The target was a spore coat protein U domain-containing protein from Bacteroidota, possibly a single domain of it. Its site comprised the C-terminal β-strand and neighbouring strands and loops, and the binder was a 126-residue nanobody (VHH).

Target sequence: MCHQSKKQKNTSLKKQSKQKFKNQPKTNKMKKIIAIAAILTSTYAANAQVSSTATQTVNLNLSDAIELTFTGSGTATGTAVNLAFNTVNDYANGVTSAAQELKVRSNKNFTVTVKSSSTNFTYTGSTTPSPTMPVSGVLALKVTANGTSGTVASPFSTTAYSGLTSTNQNLISNGSRGGNQTFSVMYQATPGFSYPAGTYTTDVVYTATQL

Starting nanobody: QVQLVESGGGLVQAGDSLRLSCAASGRTFSTFAMGWFRQALGKEREFVAVILSDESNTYYTDSVKGRFTISRDNAKNTVYLQMNSLKPEDTAVYYCARLASVTVSKGRFSRSKRYWGQGTQVTVSS

Folding the sequences together gives this model.
């Protein structure tokens, strides 16, 4: 059901100088009525539906998607980071790593946490009994770039190294969803002069958790 | 299969406190991050709080910081949400969740899926 339109006409009143012609429109009176009817008929015809529609529901069933990779390797396995202590000043001052970049891909906001895999480094070397080097107080990291739109969580910062422990610590809070959310860290080791020669190994473990 | 069962919801007055519990089943509760979410009528489900698997690292949405505390008891396979100073805008169905995560380290990769509880209603009257 449609509402009737009230189109106003129309009708020209050439009064006018047809003053001479005075009323030629007389022969057109039927044509004017027909024209008005045609206009109204066109209006109703324009409202007539001459098509039909069909619809099909398409459901996209998205799951939680979250990935964490090291961009240097493109995988969840990072290249080993070797901190070599070659000079006495290295022991006095500590040694830093090159930047290590990670990428989170997630369809929801996320947090990143970090820990060492162990409380103490695993020793490989000739000293017996094996020395004990705690990770705490020796190994630290600094966030050198943050492309996640999240916040670097205290005590970690972009300006100073903060220590790692075997207990998870917040690193990035509330990173934004996206396919290219990167951050970079650098490591620093400060073992000092209290430990014998050898290789001291731990893993650094990163976890990205969707909110 | 993981099952999560919330309890402790109810009707309270503004300013009251309430403690929600979430009992988790499955072998690996202690290794997963757990969280609370809420859904008010006519709104999308929103994040409230998360607690990490092997320590008390927590994160809260801004509207609940200082009022809500998430905790866990790995011996009981249970996560809690202590809600203090409740406001009418805290009215919602509260859902416990095991959160999706990815852990990477040298040569190691692990992934967990998100699981939801059935929810418990919290209503805060003024």
């Amino acid at each position: 059901m449609c509402h009737q339109s009230k189109k106003q006409k129309n009708t020209s009143l050439k009064k006018q100088s047809k003053q001479k012609f005075k009323n030629q429109p007389k022969t057109n009176k039927m044509k004017k009525i027909i024209a008005i009817a045609a206009i109204l008929t066109s209006t109703y015809a324009a409202n007539a539906q001459v098509s039909s529609t069909a619809t099909q529901t398409v459901n996209l069933n998205l799951s939680d998607a979250i990935e964490l990779t090291f961009t240097g390797s493109g995988t969840a396995t990072g290249t080993a980071v070797n901190l070599a202590f070659n000079t006495v000043n290295d022991y006095a001052n500590g040694v830093t790593s090159a930047a290590q970049e990670l990428k989170v891909r997630s369809n929801k906001n996320f947090t990143v946490t970090v820990k060492s895999s162990s409380t103490n480094f695993t020793y490989t070397g000739s000293t017996t009994p094996s020395p004990t080097m705690p990770v705490s107080g020796v190994l630290a990291l600094k966030v050198t770039a943050n492309g996640t739109s999240g916040t670097v969580a205290s005590p970690f910062s972009t300006t100073a190294y903060s220590g790692l422990t075997s207990t998870n610590q917040n690193l990035i809070s509330n990173g934004s969803r996206g396919g290219n959310q990167t951050f970079s860290v650098m490591y620093q080791a400060t073992p000092g002069f209290s430990y014998p020669a050898g290789t001291y190994t731990t893993d650094v473990v990163y976890t990205a958790t969707q909110l | 299969q993981v099952q999560l069962v919330e309890s402790g919801g109810g009707l309270v007055q503004a300013g009251d406190s309430l403690r929600l519990s979430c009992a988790a089943s499955g072998r690996t509760f202690s290794t997963f991050a757990m969280g609370w979410f809420r859904q008010a009528l006519g709104k999308e489900r929103e994040f409230v709080a998360v607690i990490l698997s092997d320590e008390s690292n927590t994160y809260y949405t801004d509207s609940v910081k200082g009022r809500f505390t998430i905790s866990r008891d790995n011996a009981k396979n249970t996560v809690y949400l202590q809600m203090n100073s409740l406001k009418p805008e805290d009215t919602a169905v509260y859902y416990c969740a095991r959160l999706a995560s990815v852990t990477v380290s040298k040569g190691r990769f692990s992934r967990s899926k998100r699981y939801w509880g059935q929810g418990t209603q919290v209503t805060v009257s003024s």

All structures and binding effects were predicted by computation, and none was measured. Numbering is sequential along each chain and follows no antibody scheme.

In the starting model, nanobody CDR3 residues A100, V102 and V104 formed backbone hydrogen bonds with target Q210, A208 and Y206, as adjacent strands do in a sheet. CDR2 lay against target T113, N168, N170 and N174, while framework F37 and F47 met the target's terminal L211. A script chose the replacements, and each design was built on and compared with the baseline, meaning the best design up to that point. All replacements were in the nanobody.

The first design, T103D, replaced a CDR3 threonine that rested against target T207 and hydrogen-bonded to it. It was expected to reduce affinity greatly, and no reliable binding pose emerged. Threonine's β-branched side chain suits an extended strand, whereas aspartate favors strands less and is costly to shield from water, so the pairing may have been destabilized.

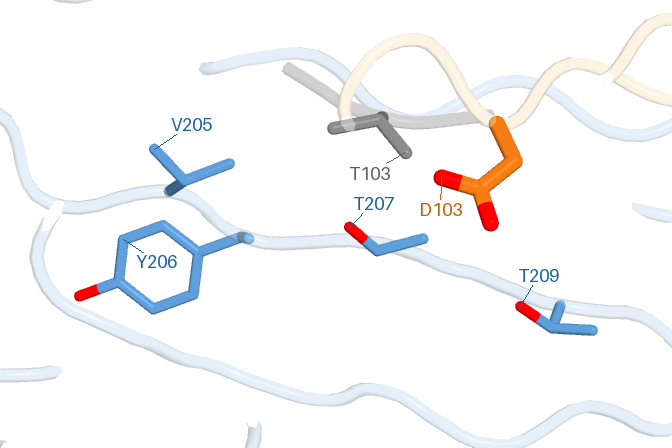
T103D near target V205, Y206, T207 and T209, with the old side chain in gray, the new one in orange and target residues in blue. In every panel, a dashed line is a polar contact in that particular model; a bond that most other predictions lack is treated as absent in the text.

S101E changed a CDR3 serine in contact with target T209. This replacement was expected to enhance affinity and entered the baseline. The glutamate lay across target T207 and T209 and hydrogen-bonded to the latter, while nanobody R114 gained a hydrogen bond to the backbone of target Q210. The longer side chain probably suited these threonines, offering methylene groups for packing and a carboxylate for a hydroxyl.

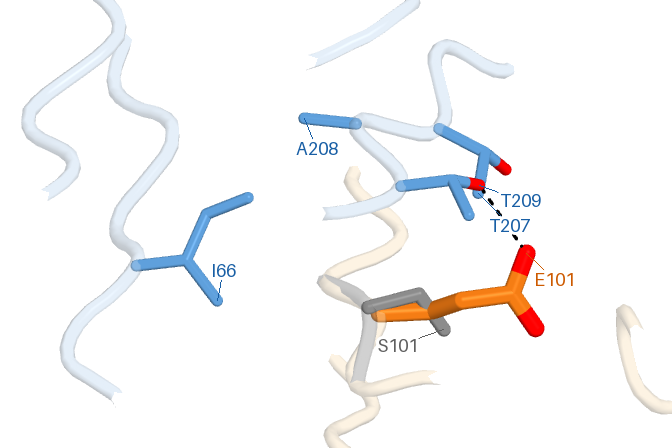
S101E with target I66, T207, A208 and T209.

In S105I, a CDR3 serine lying against target V205 became isoleucine. Predicted affinity was essentially unchanged, and the baseline was kept. Isoleucine met the same valine, and the backbone of nanobody G107 gained a hydrogen bond to target T77. A larger hydrophobic group apparently added little at this end of the strand.

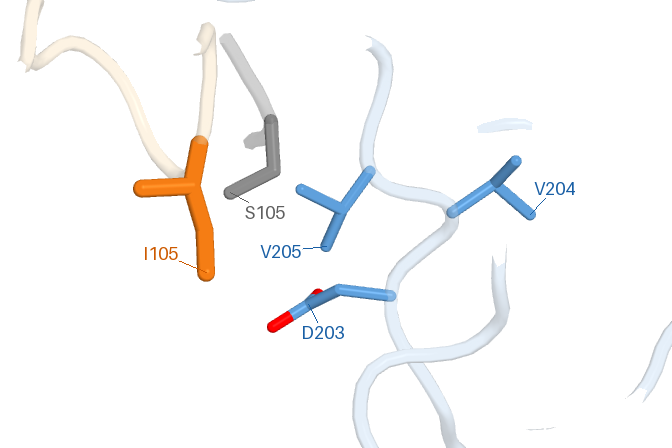
S105I beside target D203, V204 and V205.

A33Q lengthened a CDR1 residue that only grazed target T209. The design was expected to reduce affinity. Glutamine packed against T209 and hydrogen-bonded to it, but nanobody N57 lost its packing on target N170. Accommodating the larger residue may have cost the surrounding interface more than the new bond returned.

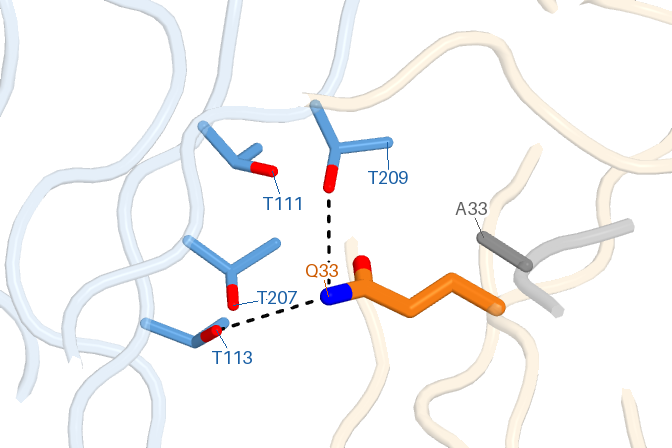
A33Q with target T111, T113, T207 and T209.

K106S+G107S+R108S altered a CDR3 stretch with only marginal contacts: the lysine with target G78 and D203, the glycine with target T77, and the arginine with target A76, S117 and D203. A large reduction in affinity was expected. Nanobody S106 had no stable partner and S107 brushed target A76, although S108 packed against A76 and paired with the backbone of target L68. CDR2 gained some contacts but lost packing against target T167, N170 and L211. The original stretch may have helped shape the loop, though no single replacement could be blamed.

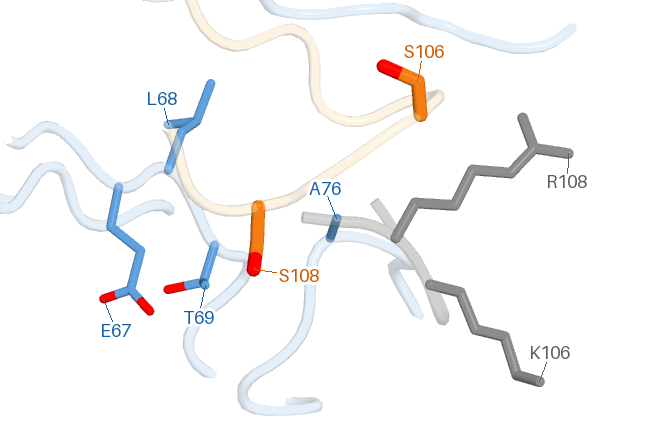
R108S and K106S near target E67, L68, T69 and A76, with the old binder laid onto the new pose.

V50I enlarged a CDR2 valine that touched target L211. It was expected to reduce affinity. Isoleucine kept that contact, but nanobody N57 no longer packed against target N170, and nanobody Y59 lost its hydrogen bond to target N174. The space around the terminal leucine may have been too snug for the extra carbon.

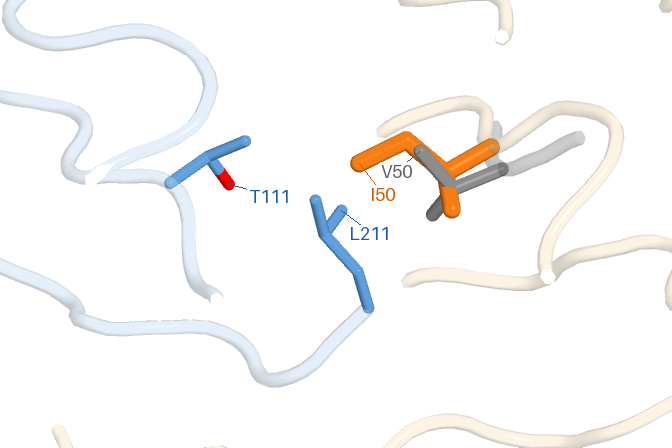
V50I beside target T111 and L211.

V102M replaced a CDR3 valine that contacted target I66 and paired with the backbone of target A208. No appreciable change in affinity was expected, and the replacement was not retained. Methionine preserved the backbone bond and packed against target E67 and L68 instead of I66, apparently an even exchange.

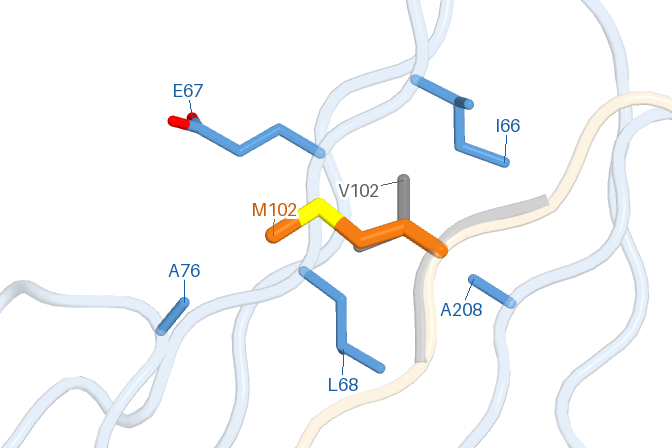
V102M among target I66, E67, L68, A76 and A208.

N57D+L99P+R114K spanned CDR2 and CDR3. The asparagine had bonded to the backbone of target N168 and touched N170, and the leucine had rested on target T209. The arginine, close to the like charge of target K108, had formed a salt bridge with target D64 and hydrogen bonds with target Q210 and L211. Together the replacements were expected to reduce affinity sharply. Aspartate bonded to the N170 backbone and proline still met T209, while lysine kept the salt bridge but lost the hydrogen bonds. Nanobody V50 also left target L211. Losing arginine's branched donor group or constraining the backbone with proline could each have contributed.

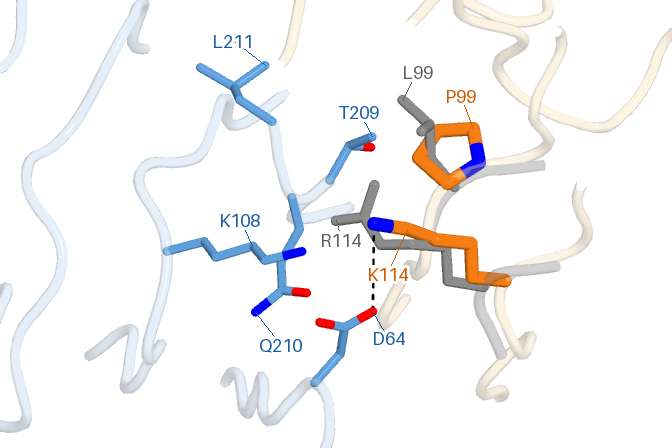
R114K and L99P with target D64, K108, T209, Q210 and L211.

In D54L+Y59S+R108W, the CDR2 aspartate had contacted target T167, and the CDR2 tyrosine had covered target S173, N174 and L211, with a hydrogen bond to N174. The CDR3 arginine had only skimmed target A76, S117 and D203. The combination was expected to reduce affinity greatly, and the nanobody could not be placed with confidence. Removal of the tyrosine's broad aromatic surface was a plausible cause, but was not tested alone.

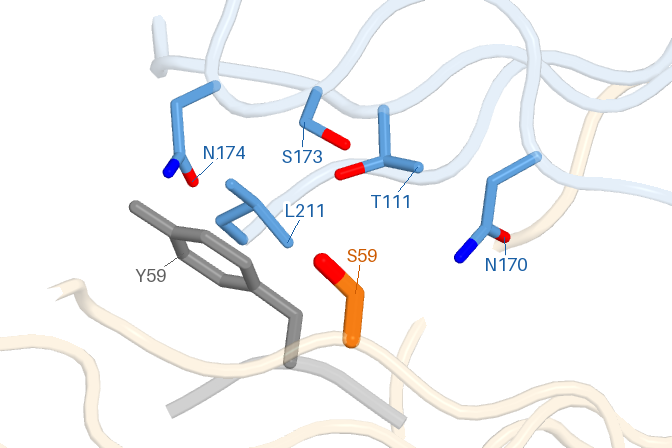
Y59S with target T111, N170, S173, N174 and L211.

A100I+K106S+G107N changed the CDR3 alanine paired with the backbone of target Q210, along with the lysine and glycine lying loosely by target T77, G78 and D203. Affinity was expected to stay about level, so the baseline stood. Isoleucine kept the backbone bond and packed against target D64, A65, I66 and Q210, whereas the serine and asparagine found no lasting partners. CDR2 contacts shifted toward target N168 and T209 and away from T167 and N170, so gains and losses may have cancelled.

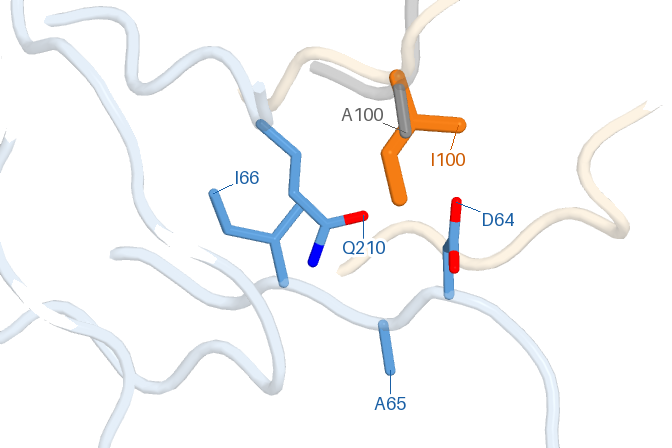
A100I beside target D64, A65, I66 and Q210.

L52H exchanged a CDR2 leucine resting on target T113. An enhancement of affinity was expected, and L52H joined S101E in the baseline. Histidine reached both target T113 and T209, and the backbone of nanobody T58 gained a hydrogen bond to target N170. Nanobody V50 lost its packing on target L211, and nanobody Y59 its bond to target N174. A flat, polar ring probably matched this threonine-rich surface better than leucine did.

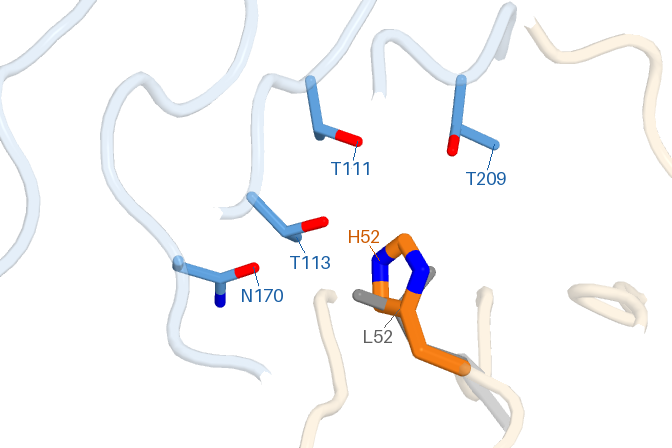
L52H among target T111, T113, N170 and T209.

E101V+V102F+V104W fell within the paired CDR3 strand. The glutamate had engaged target T207 and T209, the first valine target I66 and A208, and the second target L68, F70, A76 and Y206. This design was expected to reduce affinity severely. Nanobody V101 lacked the hydrogen bond to T209, while F102 kept its backbone bond and spread over target I66, E67, L68 and A76. Nanobody W104 lost both the packing and the backbone bond to Y206, merely brushing target V205. Tryptophan was probably too bulky there, although its effect was not isolated.

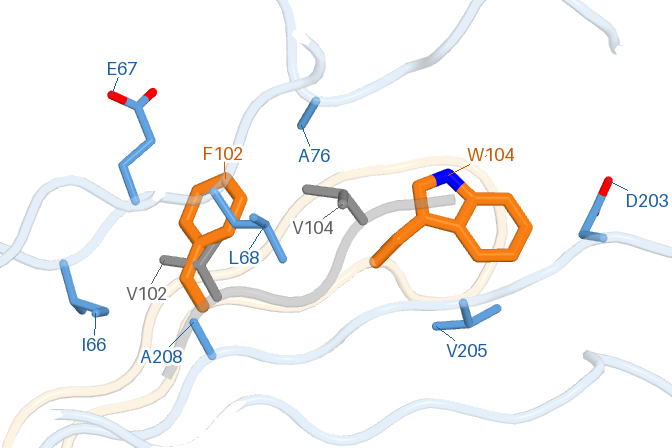
V102F and V104W with target I66, E67, L68, A76, D203, V205 and A208.

S105I+K106H+R111V replaced CDR3 residues that respectively touched target V205, touched target A80 and hydrogen-bonded to the backbone of target I66. Expected affinity was greatly reduced. Isoleucine stayed on V205 and histidine packed against and bonded to target D203, but valine made no persistent contact. Because S105I alone had been neutral in an earlier baseline, the loss of the arginine, the lysine or both seemed the likelier cause.

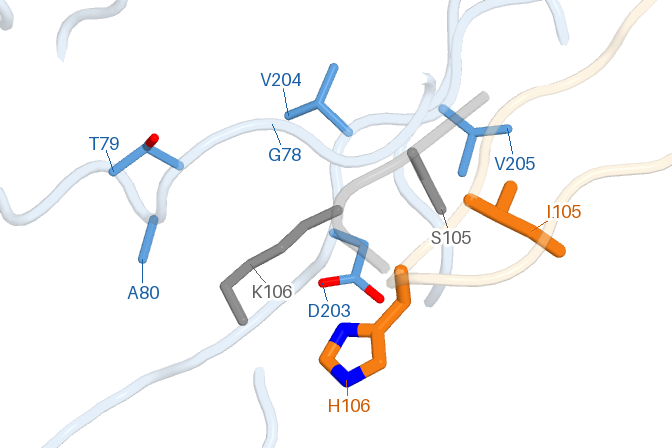
S105I and K106H near target G78, T79, A80, D203, V204 and V205.

T103G removed the CDR3 side chain that packed against and bonded to target T207. The replacement was expected to reduce affinity. Glycine made only faint contact with target Y206 and T207. Together with T103D, this suggested that threonine supplied both a well-matched contact and a preference for the extended backbone.

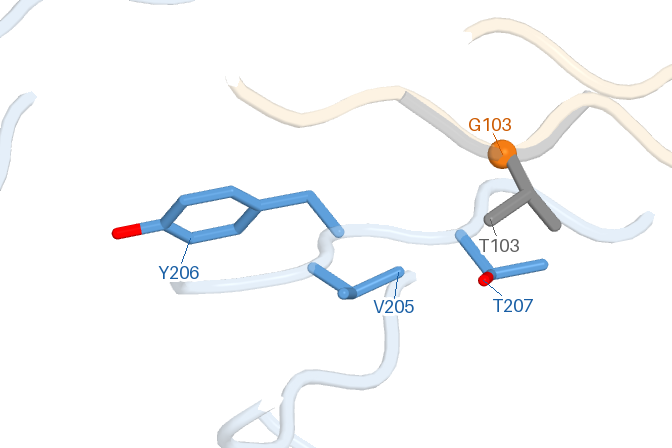
T103G beside target V205, Y206 and T207.

N57V+A100K+F109T involved a CDR2 asparagine then touching target Q169 and bonded to N170, the CDR3 alanine paired with target Q210, and a CDR3 phenylalanine against target A76. The design was expected to enhance affinity, and all three replacements entered the baseline. Valine packed against target N168 and Q169, lysine kept the backbone bond while reaching target D64 and I66, and threonine grazed target E67. Nanobody V104 lost contact with target A76, and nanobody R111 its bond to target I66. Lysine may have suited the acidic surroundings, but it formed no modelled salt bridge, and the gain could not be assigned to one replacement.

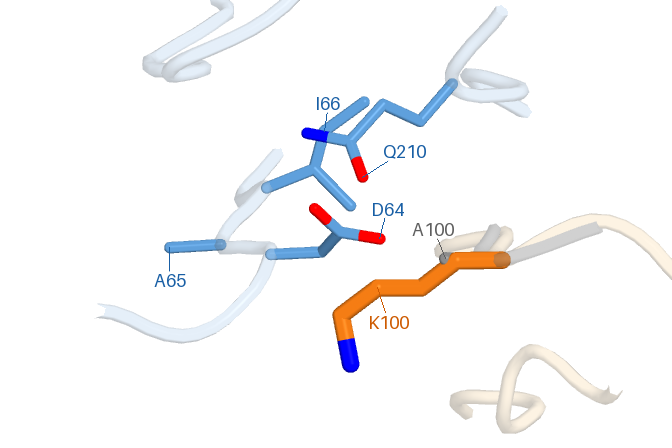
A100K with target D64, A65, I66 and Q210.

Y59F removed the hydroxyl from the CDR2 tyrosine lying over target T111, S173, N174 and L211. It was expected to leave affinity much the same and was not carried forward. Phenylalanine kept all those contacts, and nanobody V104 gained packing against target Y206. The ring therefore seemed to matter more than its hydroxyl.

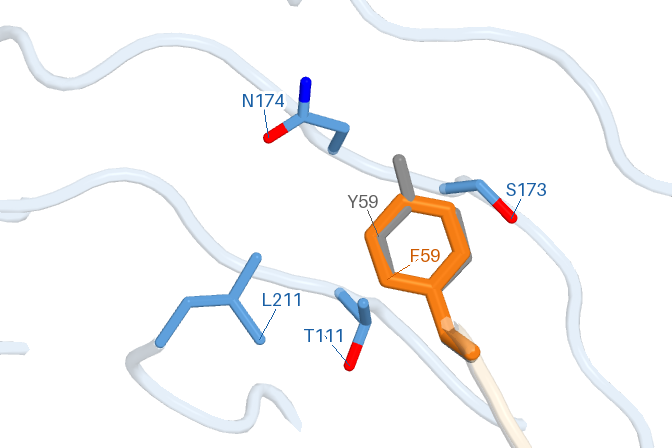
Y59F over target T111, S173, N174 and L211.

A33V put a branched side chain in place of the CDR1 alanine at the fringe of target T209. A reduction in affinity was expected. Valine still scarcely reached T209, while nanobody H52 lost its packing there and nanobody E101 its hydrogen bond. Nanobody V104 also traded target F70 for A76. As with glutamine, added bulk at this position appeared to disturb other contacts.

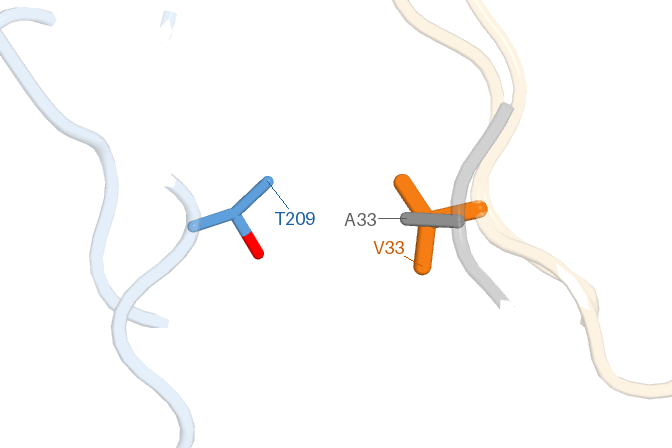
A33V near target T209.

The best design overall was L52H+N57V+A100K+S101E+F109T. Relative to the starting nanobody, these replacements were expected to enhance affinity greatly, and the interface was modelled with confidence.

Final nanobody: QVQLVESGGGLVQAGDSLRLSCAASGRTFSTFAMGWFRQALGKEREFVAVIHSDESVTYYTDSVKGRFTISRDNAKNTVYLQMNSLKPEDTAVYYCARLKEVTVSKGRTSRSKRYWGQGTQVTVSS

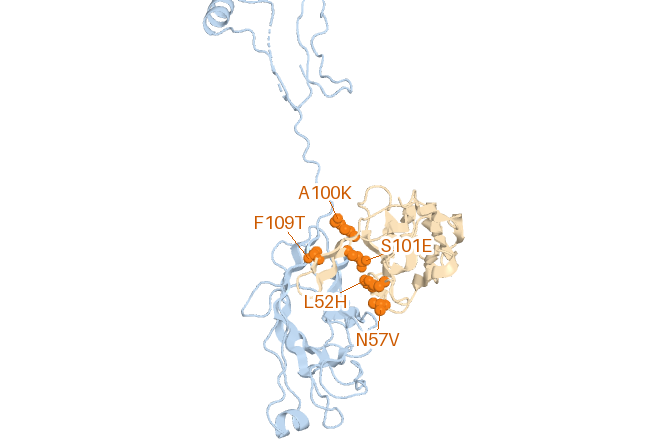
The final complex, with the target in pale blue, the nanobody in pale orange and side chains differing from the start as orange spheres.

For this target, the predictions favored a CDR3 strand paired through positions 100, 102 and 104 with the backbone of target Q210, A208 and Y206. On one face, nanobody V102 and V104 supplied compact hydrophobic packing against target I66, L68 and F70. Methionine was tolerated at 102, and position 100 had room for isoleucine or lysine. On the other face, nanobody E101 and T103 offered hydrogen-bonding side chains to target T209 and T207, with the polar ring of nanobody H52 alongside.

Around that strand, the favored design surrounded target L211 with aromatic residues at nanobody positions 37, 47 and 59, the last being about equally served by tyrosine or phenylalanine. It also kept nanobody K106, R111 and R114 opposite target D203, E67 and D64, although support for these residues, as for nanobody V57, K100 and T109, came only from combined replacements. The predictions argued against enlarging nanobody A33 or V50 and against aspartate or glycine at 103. Less directly, they disfavored a bulky residue at 104, proline at 99, serine at 59 and a run of serines at 106–108. New local contacts often brought no predicted gain when existing ones were displaced.